# Changing a nanobody against UPF0235 protein GH141_03730

Target, the bacterial UPF0235 protein GH141_03730: MRLIQVRVVTRASRRRVEELGRDCFKVRVHSAPERGLANAEVKELLARYFGIPRSSVSLIKGERSRNKAFALDIPQDSRKITAHKKED

Starting nanobody, numbered sequentially along the chain: QVQLQESGGGLVQAGGSLRLSCAAAGRLTDNYIVGWFRQAPGKEREFVGTMWLSSGSTYYADSVKGRFIISRDNAKNTVYLQMNSLKPEDTAVYYCAAKRVLADVDASKEYWGQGTQVTVSS

Backbone model:
């Protein structure tokens, strides 16, 4: 499991993942900040950037903050089942 | 442009080992990710593992963690998948794939090999 810090920029014209330093990233998404849309899009971009399944990327801290912590490579067996059944 | 060719597939008994190779024609500079995927008959393609070439960092699916090891030959454009303690459920066509790590995620093009068959008999 790897923890990363993410600064999120919402309503961006281009989607980007920029490394600012060791385990620190700036992520630009199209989504507005409301209704968890930005969080879902950030998760998708991080998964594509790191080349891992979306289910292996989890928001740990900062659900309502531009400064978020994500965990990469979380064990999938129980989380994958929950995510498939309750993914919003 | 990157062209990928898998090799090393075949028939092996349960509990055995097999090493797959993913040889690249074209340059796999350190800003690439190389991934392994597999597809069993009647199933969707599933993630097996990936390696960041810049750091050597690897990530594995839970079903193979501890049994499969991704490695790279630094002198060659080749990435390996060492498969140990093989089970019949590991039977599948195995694909390697590569993409560049780009800040513009939507511009990152994926390159795929043609696949190599691995069959694990009981």
């Amino acid at each position: 499991m790897r923890l990363i810090q993410v600064r999120v920029v919402t309503r961006a014209s281009r989607r980007r993942v920029e490394e600012l330093g060791r385990d620190c990233f700036k992520v630009r998404v199209h989504s507005a900040p409301e209704r968890g849309l930005a969080n879902a899009e950030v998760k998708e971009l991080l998964a594509r950037y790191f080349g891992i399944p979306r289910s292996s990327v989890s928001l740990i801290k900062g659900e309502r903050s531009r400064n978020k912590a994500f965990a990469l490579d979380i064990p999938q067996d129980s989380r994958k089942i929950t995510a498939h059944k309750k993914e919003d | 442009q990157v062209q990928l060719q898998e090799s090393g597939g075949g028939l092996v008994q349960a509990g055995g080992s097999l090493r797959l190779s993913c040889a690249a024609a074209g340059r796999l500079t350190d800003n690439y990710i190389v991934g392994w995927f597999r597809q069993a008959p009647g199933k969707e393609r599933e993630f097996v593992g990936t390696m960041w070439l810049s750091s050597g960092s690897t990530y594995y699916a839970d079903s193979v963690k501890g049994r499969f090891i991704i490695s790279r030959d630094n002198a060659k454009n080749t990435v390996y998948l060492q498969m140990n303690s093989l089970k019949p459920e590991d039977t599948a066509v195995y694909y390697c794939a590569a993409k560049r790590v780009l800040a513009d995620v939507d511009a990152s093009k994926e390159y795929w090999g043609q696949g190599t068959q691995v069959t694990v008999s009981s």

Every structure and outcome here comes from computational prediction, with nothing measured in a lab.

## Step 1: p.Leu102Phe

Q: Does p.Leu102Phe sacrifice binding strength?

A: Yes, predicted strength falls sharply. The binder's Leu102, in CDR3, only grazes the target's Tyr49, yet the aromatic variant cannot be placed reliably. So light a contact does not explain the loss. The starting design remains the running best.

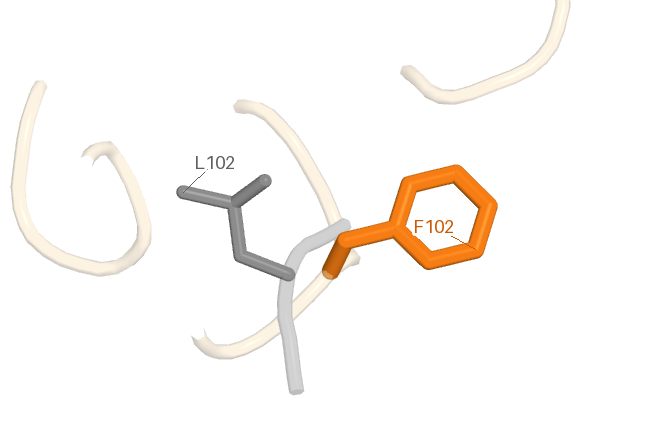
The p.Leu102Phe site, with the old side chain gray, the new one orange and no target residue (otherwise blue) close enough to draw. Dashes in these pictures mark polar contacts in a single prediction; the text follows the consensus of the predictions, so the two can differ.

## Step 2: p.Asn31Ser

Q: Is it true that p.Asn31Ser would leave binding unaffected?

A: No, modelled binding drops steeply. Asn31, in the binder's CDR1, has no lasting contact with the target, so the contacts offer no reason why serine leaves the pose uncertain. Asparagine stays.

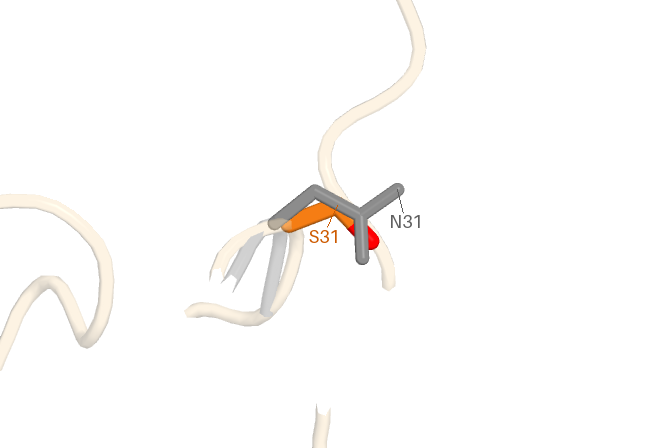
The p.Asn31Ser site, with no target residue in range.

## Step 3: p.Lys99Arg and p.Ala103Val

Q: Where does the p.Lys99Arg, p.Ala103Val variant stand relative to the running best?

A: Ahead in predicted binding, so both CDR3 changes carry forward. Val103 keeps alanine's backbone hydrogen bond to the target's Val17 and adds packing against its Arg16, Glu18 and Lys85. Arg99 keeps lysine's hydrogen bond to the backbone of target Arg48 and now lies against that residue, despite their like charges.

The pose also shifts, bringing binder Asn31, Thr50 and Trp52 against target His84, Gly51 and Ile81, respectively. Broader packing may explain the gain, but neither change can take sole credit.

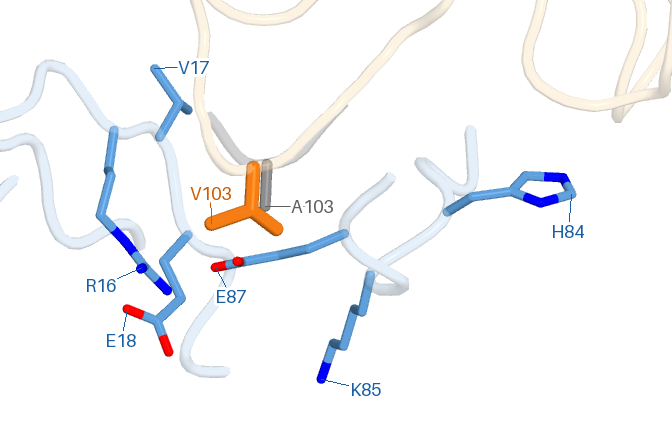
The p.Ala103Val site near target Arg16, Val17, Glu18 and Lys85.

## Step 4: p.Tyr59Met and p.Val103Trp

Q: Does pairing p.Tyr59Met with p.Val103Trp improve binding?

A: No, it makes predicted binding much worse. In CDR2, methionine covers the target's Ile52 and Ile74 just as tyrosine does. Trp103 holds the backbone bond but trades packing on target Arg16 for Val17, while binder Thr50 and Val105 lose touch with target Gly51 and Arg15. The bulky ring may unseat the loop, though methionine could share the blame. Both are dropped.

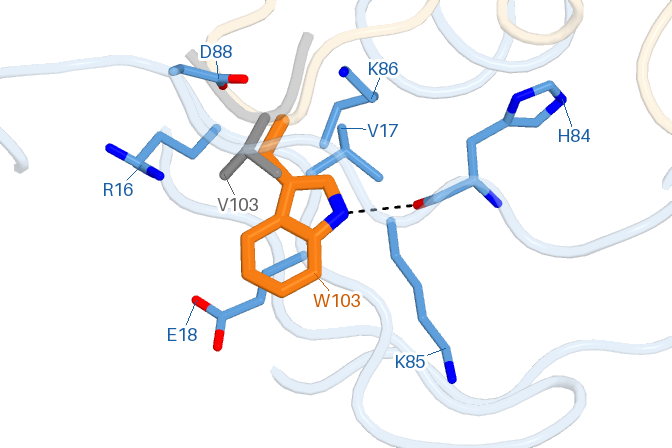
The p.Val103Trp site near target Arg16, Val17, Glu18 and Lys85.

## Step 5: p.Asn31His and p.Val103Asn

Q: Is the p.Asn31His, p.Val103Asn variant a tighter or a looser binder than the running best?

A: Far looser, by prediction, and it is set aside. His31 gives up asparagine's contact with the target's His84. Polar Asn103 retains the backbone bond to target Val17 but none of valine's packing, suggesting that this bond needs nonpolar support. Binder Thr50 also leaves target Gly51.

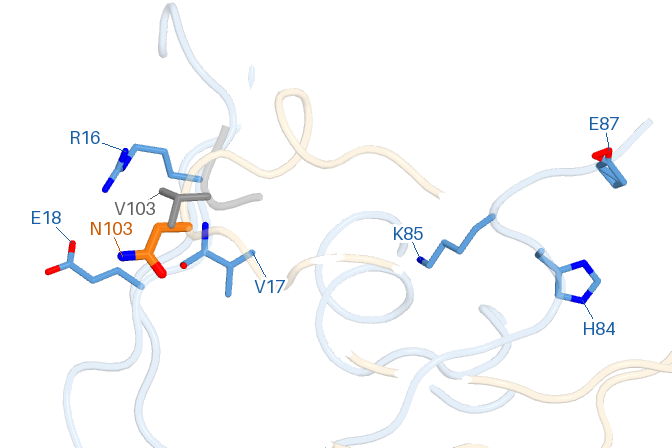
The p.Val103Asn site near target Arg16, Val17, Glu18 and Lys85.

## Step 6: p.Tyr59Leu and p.Leu102Phe

Q: Do p.Tyr59Leu and p.Leu102Phe together sacrifice binding strength?

A: Yes, a great deal of computed strength, so neither is kept. Binder Tyr59 rests on the target's Ile52 and Ile74, and Leu102 now skims its Lys86. The variant has no dependable pose. Since Phe102 alone is costly in step 1, this says little about leucine at 59.

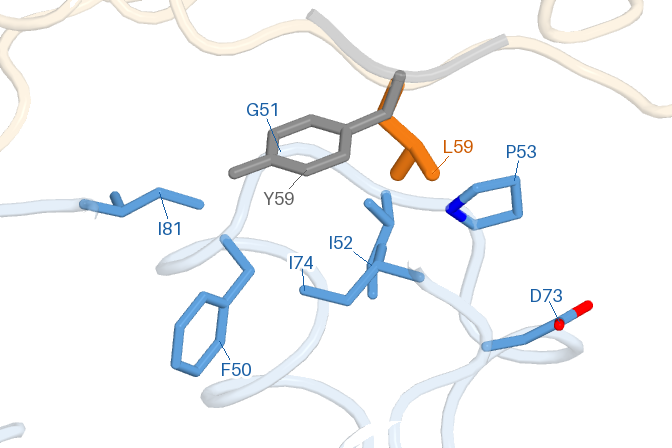
The p.Tyr59Leu site, overlaid on the earlier pose near target Phe50, Ile52 and Ile74.

## Step 7: p.Val105Tyr and p.Asp106Glu

Q: Would p.Val105Tyr with p.Asp106Glu leave binding unaffected?

A: No, predicted binding plunges and the pose becomes unclear. In CDR3, Val105 nestles among the target's Arg15, Arg16, Val17, Leu45 and Arg48, while Asp106 forms a salt bridge with Arg15. Tyrosine may overfill that space, or the longer glutamate may misplace the charge. The original pair stays.

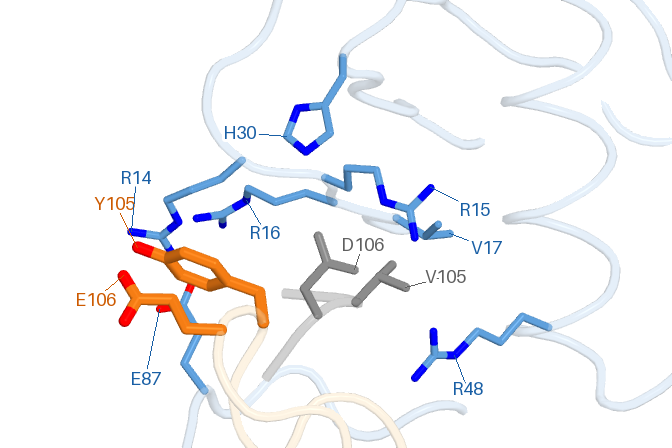
The p.Val105Tyr and p.Asp106Glu sites, overlaid on the earlier pose near target Arg15, Val17 and Arg48.

## Step 8: p.Arg99Thr and p.Val101Phe

Q: How does the p.Arg99Thr, p.Val101Phe variant compare with the running best?

A: It falls far behind in modelled binding and is discarded. Binder Arg99 reaches the target's Arg48, and Val101, also in CDR3, sits against its Tyr49 and Ala83. With no trustworthy new pose, threonine's short reach and phenylalanine's bulk are both only suspects.

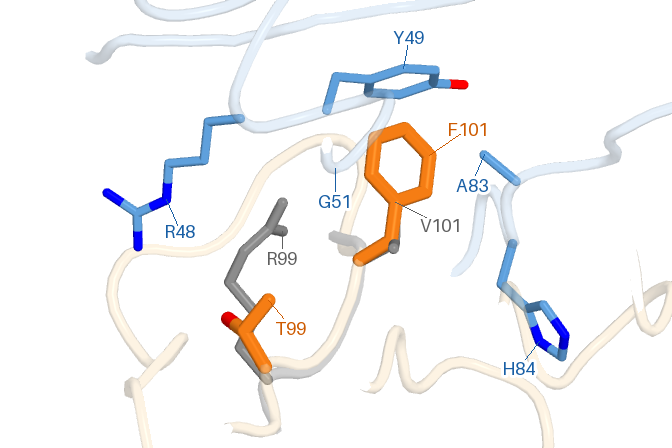
The p.Arg99Thr and p.Val101Phe sites, overlaid on the earlier pose near target Arg48, Tyr49 and Ala83.

## Step 9: p.Leu102Arg

Q: Does p.Leu102Arg improve binding?

A: No, predicted binding is much weaker, with no reliable placement. The change puts a positive charge where leucine brushes the target's Lys86. Repulsion is conceivable, but cannot explain the similar loss with neutral phenylalanine. Leucine stays.

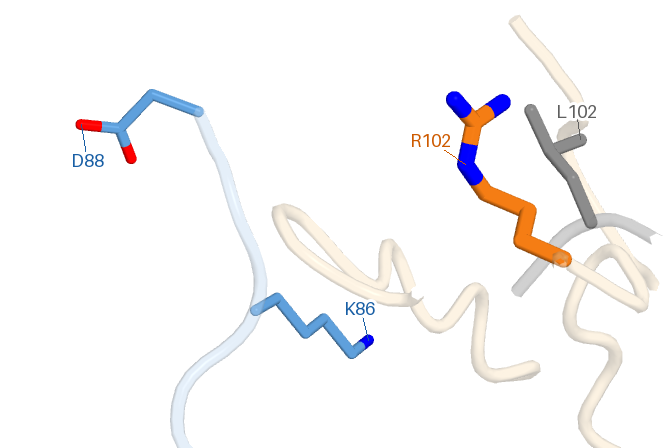
The p.Leu102Arg site near target Lys86 and Asp88.

## Step 10: p.Ile33Gly

Q: Is the p.Ile33Gly variant a tighter or a looser binder?

A: Much looser in the prediction, so it is dropped. The binder's Ile33, in CDR1, leans on the target's Gly51, and the variant has no convincing pose. Glycine removes the side chain and adds flexibility, probably costing both packing and support for the loop.

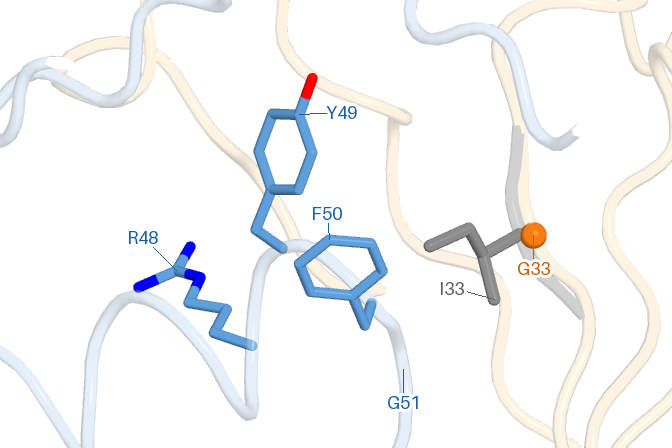
The p.Ile33Gly site, overlaid on the earlier pose near target Arg48, Tyr49, Phe50 and Gly51.

## Step 11: p.Ser55Trp

Q: Does p.Ser55Trp cost binding strength?

A: Yes, the computed loss is large, and serine stays. This CDR2 serine hardly reaches the target's Arg79, whereas tryptophan lies against it. Aromatic rings often pair well with arginine, so the contacts leave this result unexplained.

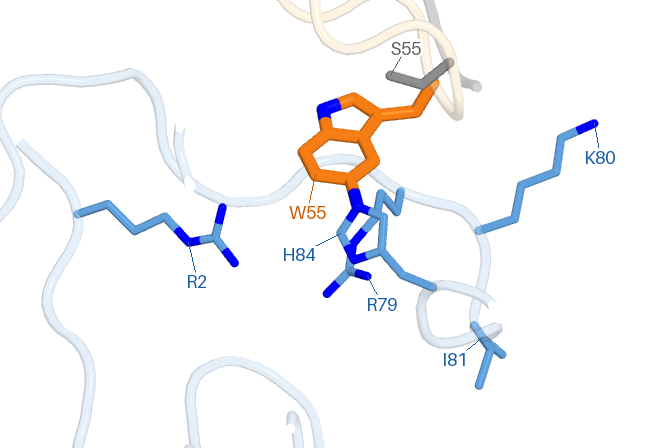
The p.Ser55Trp site near target Arg79, Lys80 and Ile81.

## Step 12: p.Tyr59Gly and p.Ser108Arg

Q: Is it true that p.Tyr59Gly with p.Ser108Arg would leave binding unaffected?

A: No, binding is expected to drop sharply, and no firm pose emerges. Glycine removes the side chain covering the target's Ile52 and Ile74. In CDR3, arginine replaces a serine that hydrogen-bonds to target Arg48, risking repulsion. Either could be responsible, and neither is kept.

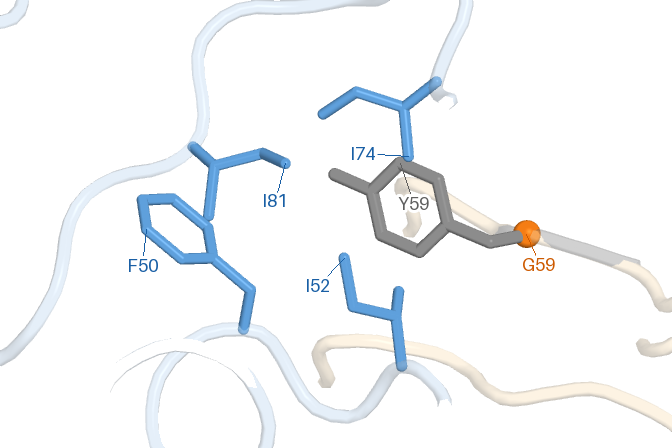
The p.Tyr59Gly site, overlaid on the earlier pose near target Ile52 and Ile74.

## Step 13: p.Leu102Tyr

Q: Where does p.Leu102Tyr stand against the running best?

A: Far behind in predicted binding, with an unresolved pose, so leucine stays again. Phenylalanine, arginine and tyrosine are all larger than leucine. Given how lightly it meets the target's Lys86, limited room or a role in shaping CDR3 is a plausible common cause.

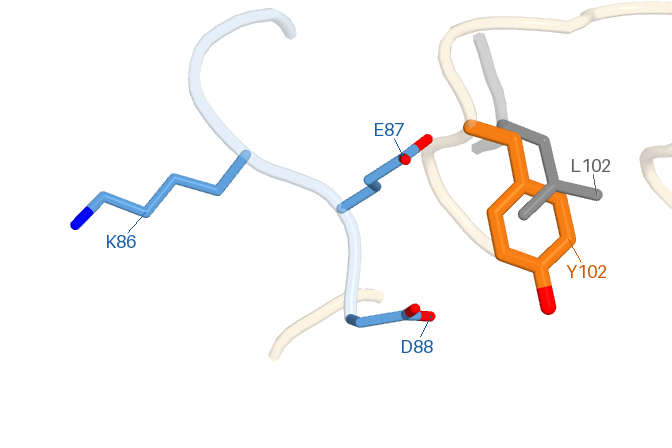
The p.Leu102Tyr site near target Lys86, Glu87 and Asp88.

## Step 14: p.Tyr59Pro

Q: Does p.Tyr59Pro improve binding?

A: Yes, predicted binding improves, and this becomes the running best. Proline covers the same target residues as tyrosine, Ile52 and Ile74. The differences lie elsewhere: binder Trp52 gains packing on target Arg79, and binder Ser54 touches target Thr82 and hydrogen-bonds to the Lys80 backbone. Binder Ile33 loses its packing on target Gly51. Proline's compact, rigid ring may help CDR2 settle against the target.

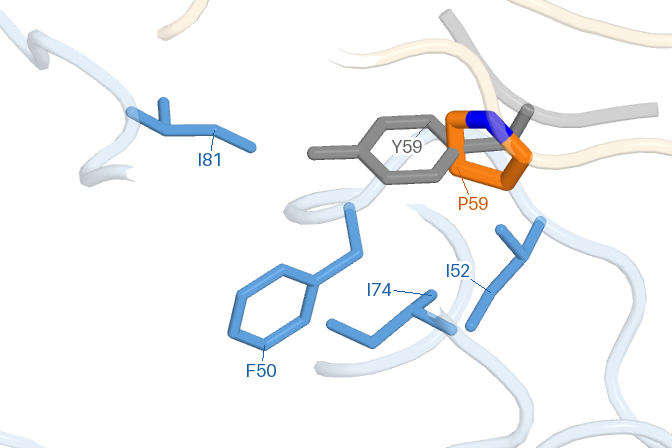
The p.Tyr59Pro site near target Phe50, Ile52, Ile74 and Ile81.

## Step 15: p.Ile33Tyr and p.Ser57Thr

Q: Is the p.Ile33Tyr, p.Ser57Thr variant a tighter or a looser binder than the running best?

A: Tighter, by prediction, and both changes carry forward. Where isoleucine now only skims the target, Tyr33 packs against its Arg48, Phe50 and Gly51 and hydrogen-bonds to the Arg48 backbone. In CDR2, Thr57 gives up serine's bond to the backbone of target Arg79, keeps contact with Ser78 and adds Pro75.

Elsewhere, binder Asp106 gains packing on target Arg15, while Ser54 and Arg99 lose their hydrogen bonds and Trp52 leaves target Arg79. The fuller fit seems to outweigh these losses, though the two changes cannot be separated.

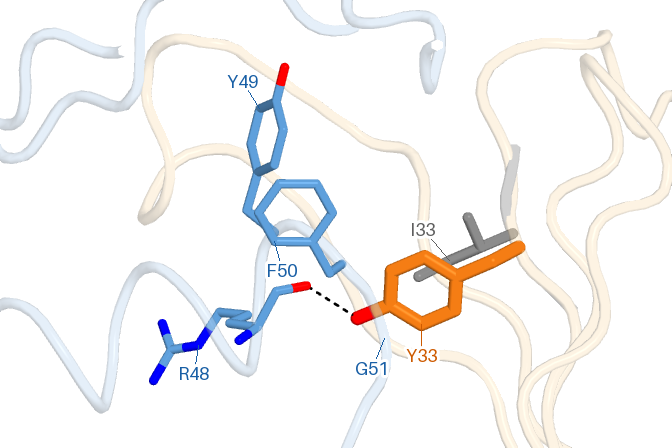
The p.Ile33Tyr site near target Arg48, Tyr49, Phe50 and Gly51.

## Step 16: p.Val103Ile and p.Ser108Tyr

Q: Do p.Val103Ile and p.Ser108Tyr sacrifice binding strength?

A: Yes, modelled strength falls heavily, and both are dropped. Ile103 preserves backbone bonds to the target's Val17 and His84 but loses packing on Glu18 and His84. Tyr108 meets target Arg48, which serine no longer steadily touches, and binder Asp106 loses its salt bridge to that arginine. The ring may disrupt this pairing, or isoleucine may fit less snugly.

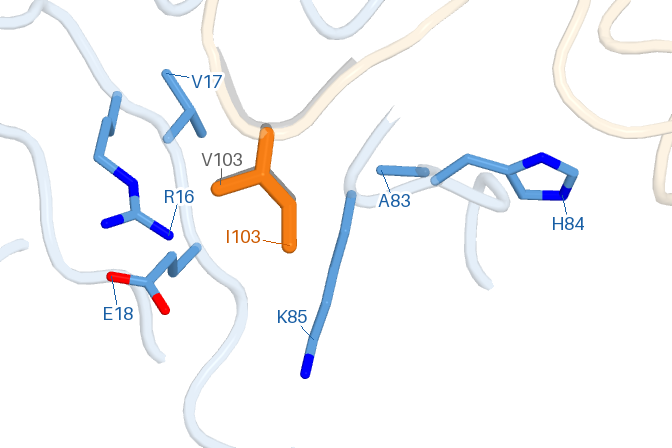
The p.Val103Ile site near target Arg16, Val17, Glu18, His84 and Lys85.

## What this target wants

The best design overall comes from step 15 and carries p.Ile33Tyr, p.Ser57Thr, p.Tyr59Pro, p.Lys99Arg and p.Ala103Val. Its interface is modelled with confidence, and its predicted binding far exceeds that of the start.

Final sequence: QVQLQESGGGLVQAGGSLRLSCAAAGRLTDNYYVGWFRQAPGKEREFVGTMWLSSGTTPYADSVKGRFIISRDNAKNTVYLQMNSLKPEDTAVYYCAARRVLVDVDASKEYWGQGTQVTVSS

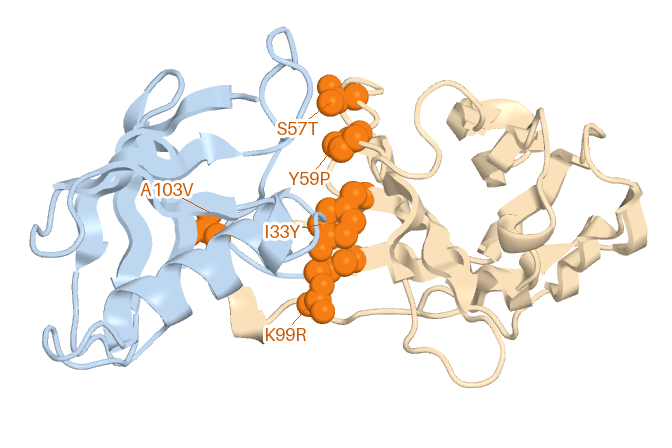
The final complex, with the target pale blue, the binder pale orange and the changed side chains as orange spheres.

The predictions favor compact, nonpolar side chains in the binder's CDR3. Val101, Val103 and Val105 pack closely while their backbones hydrogen-bond to the target's His84, Val17 and Arg15. Acidic Asp104 and Asp106 pair with the target's Arg14, Arg15 and Arg48, and binder Arg100 pairs with target Asp88.

Around the target's Arg48 to Pro53, the models favor aromatic rings at binder Tyr33, Phe47 and Trp52, with a small, rigid Pro59 over target Ile52 and Ile74. Small polar residues line the edge: binder Asn31, Ser54 and Thr57 meet target His84, Thr82 and Ser78.

The predictions argue against enlarging binder Leu102 or Ser55, shortening Asn31 to serine, or putting glycine at 33. Larger side chains at 101, 105, 106 and 108, and departures from Val103, also fare badly, although only ever alongside another change.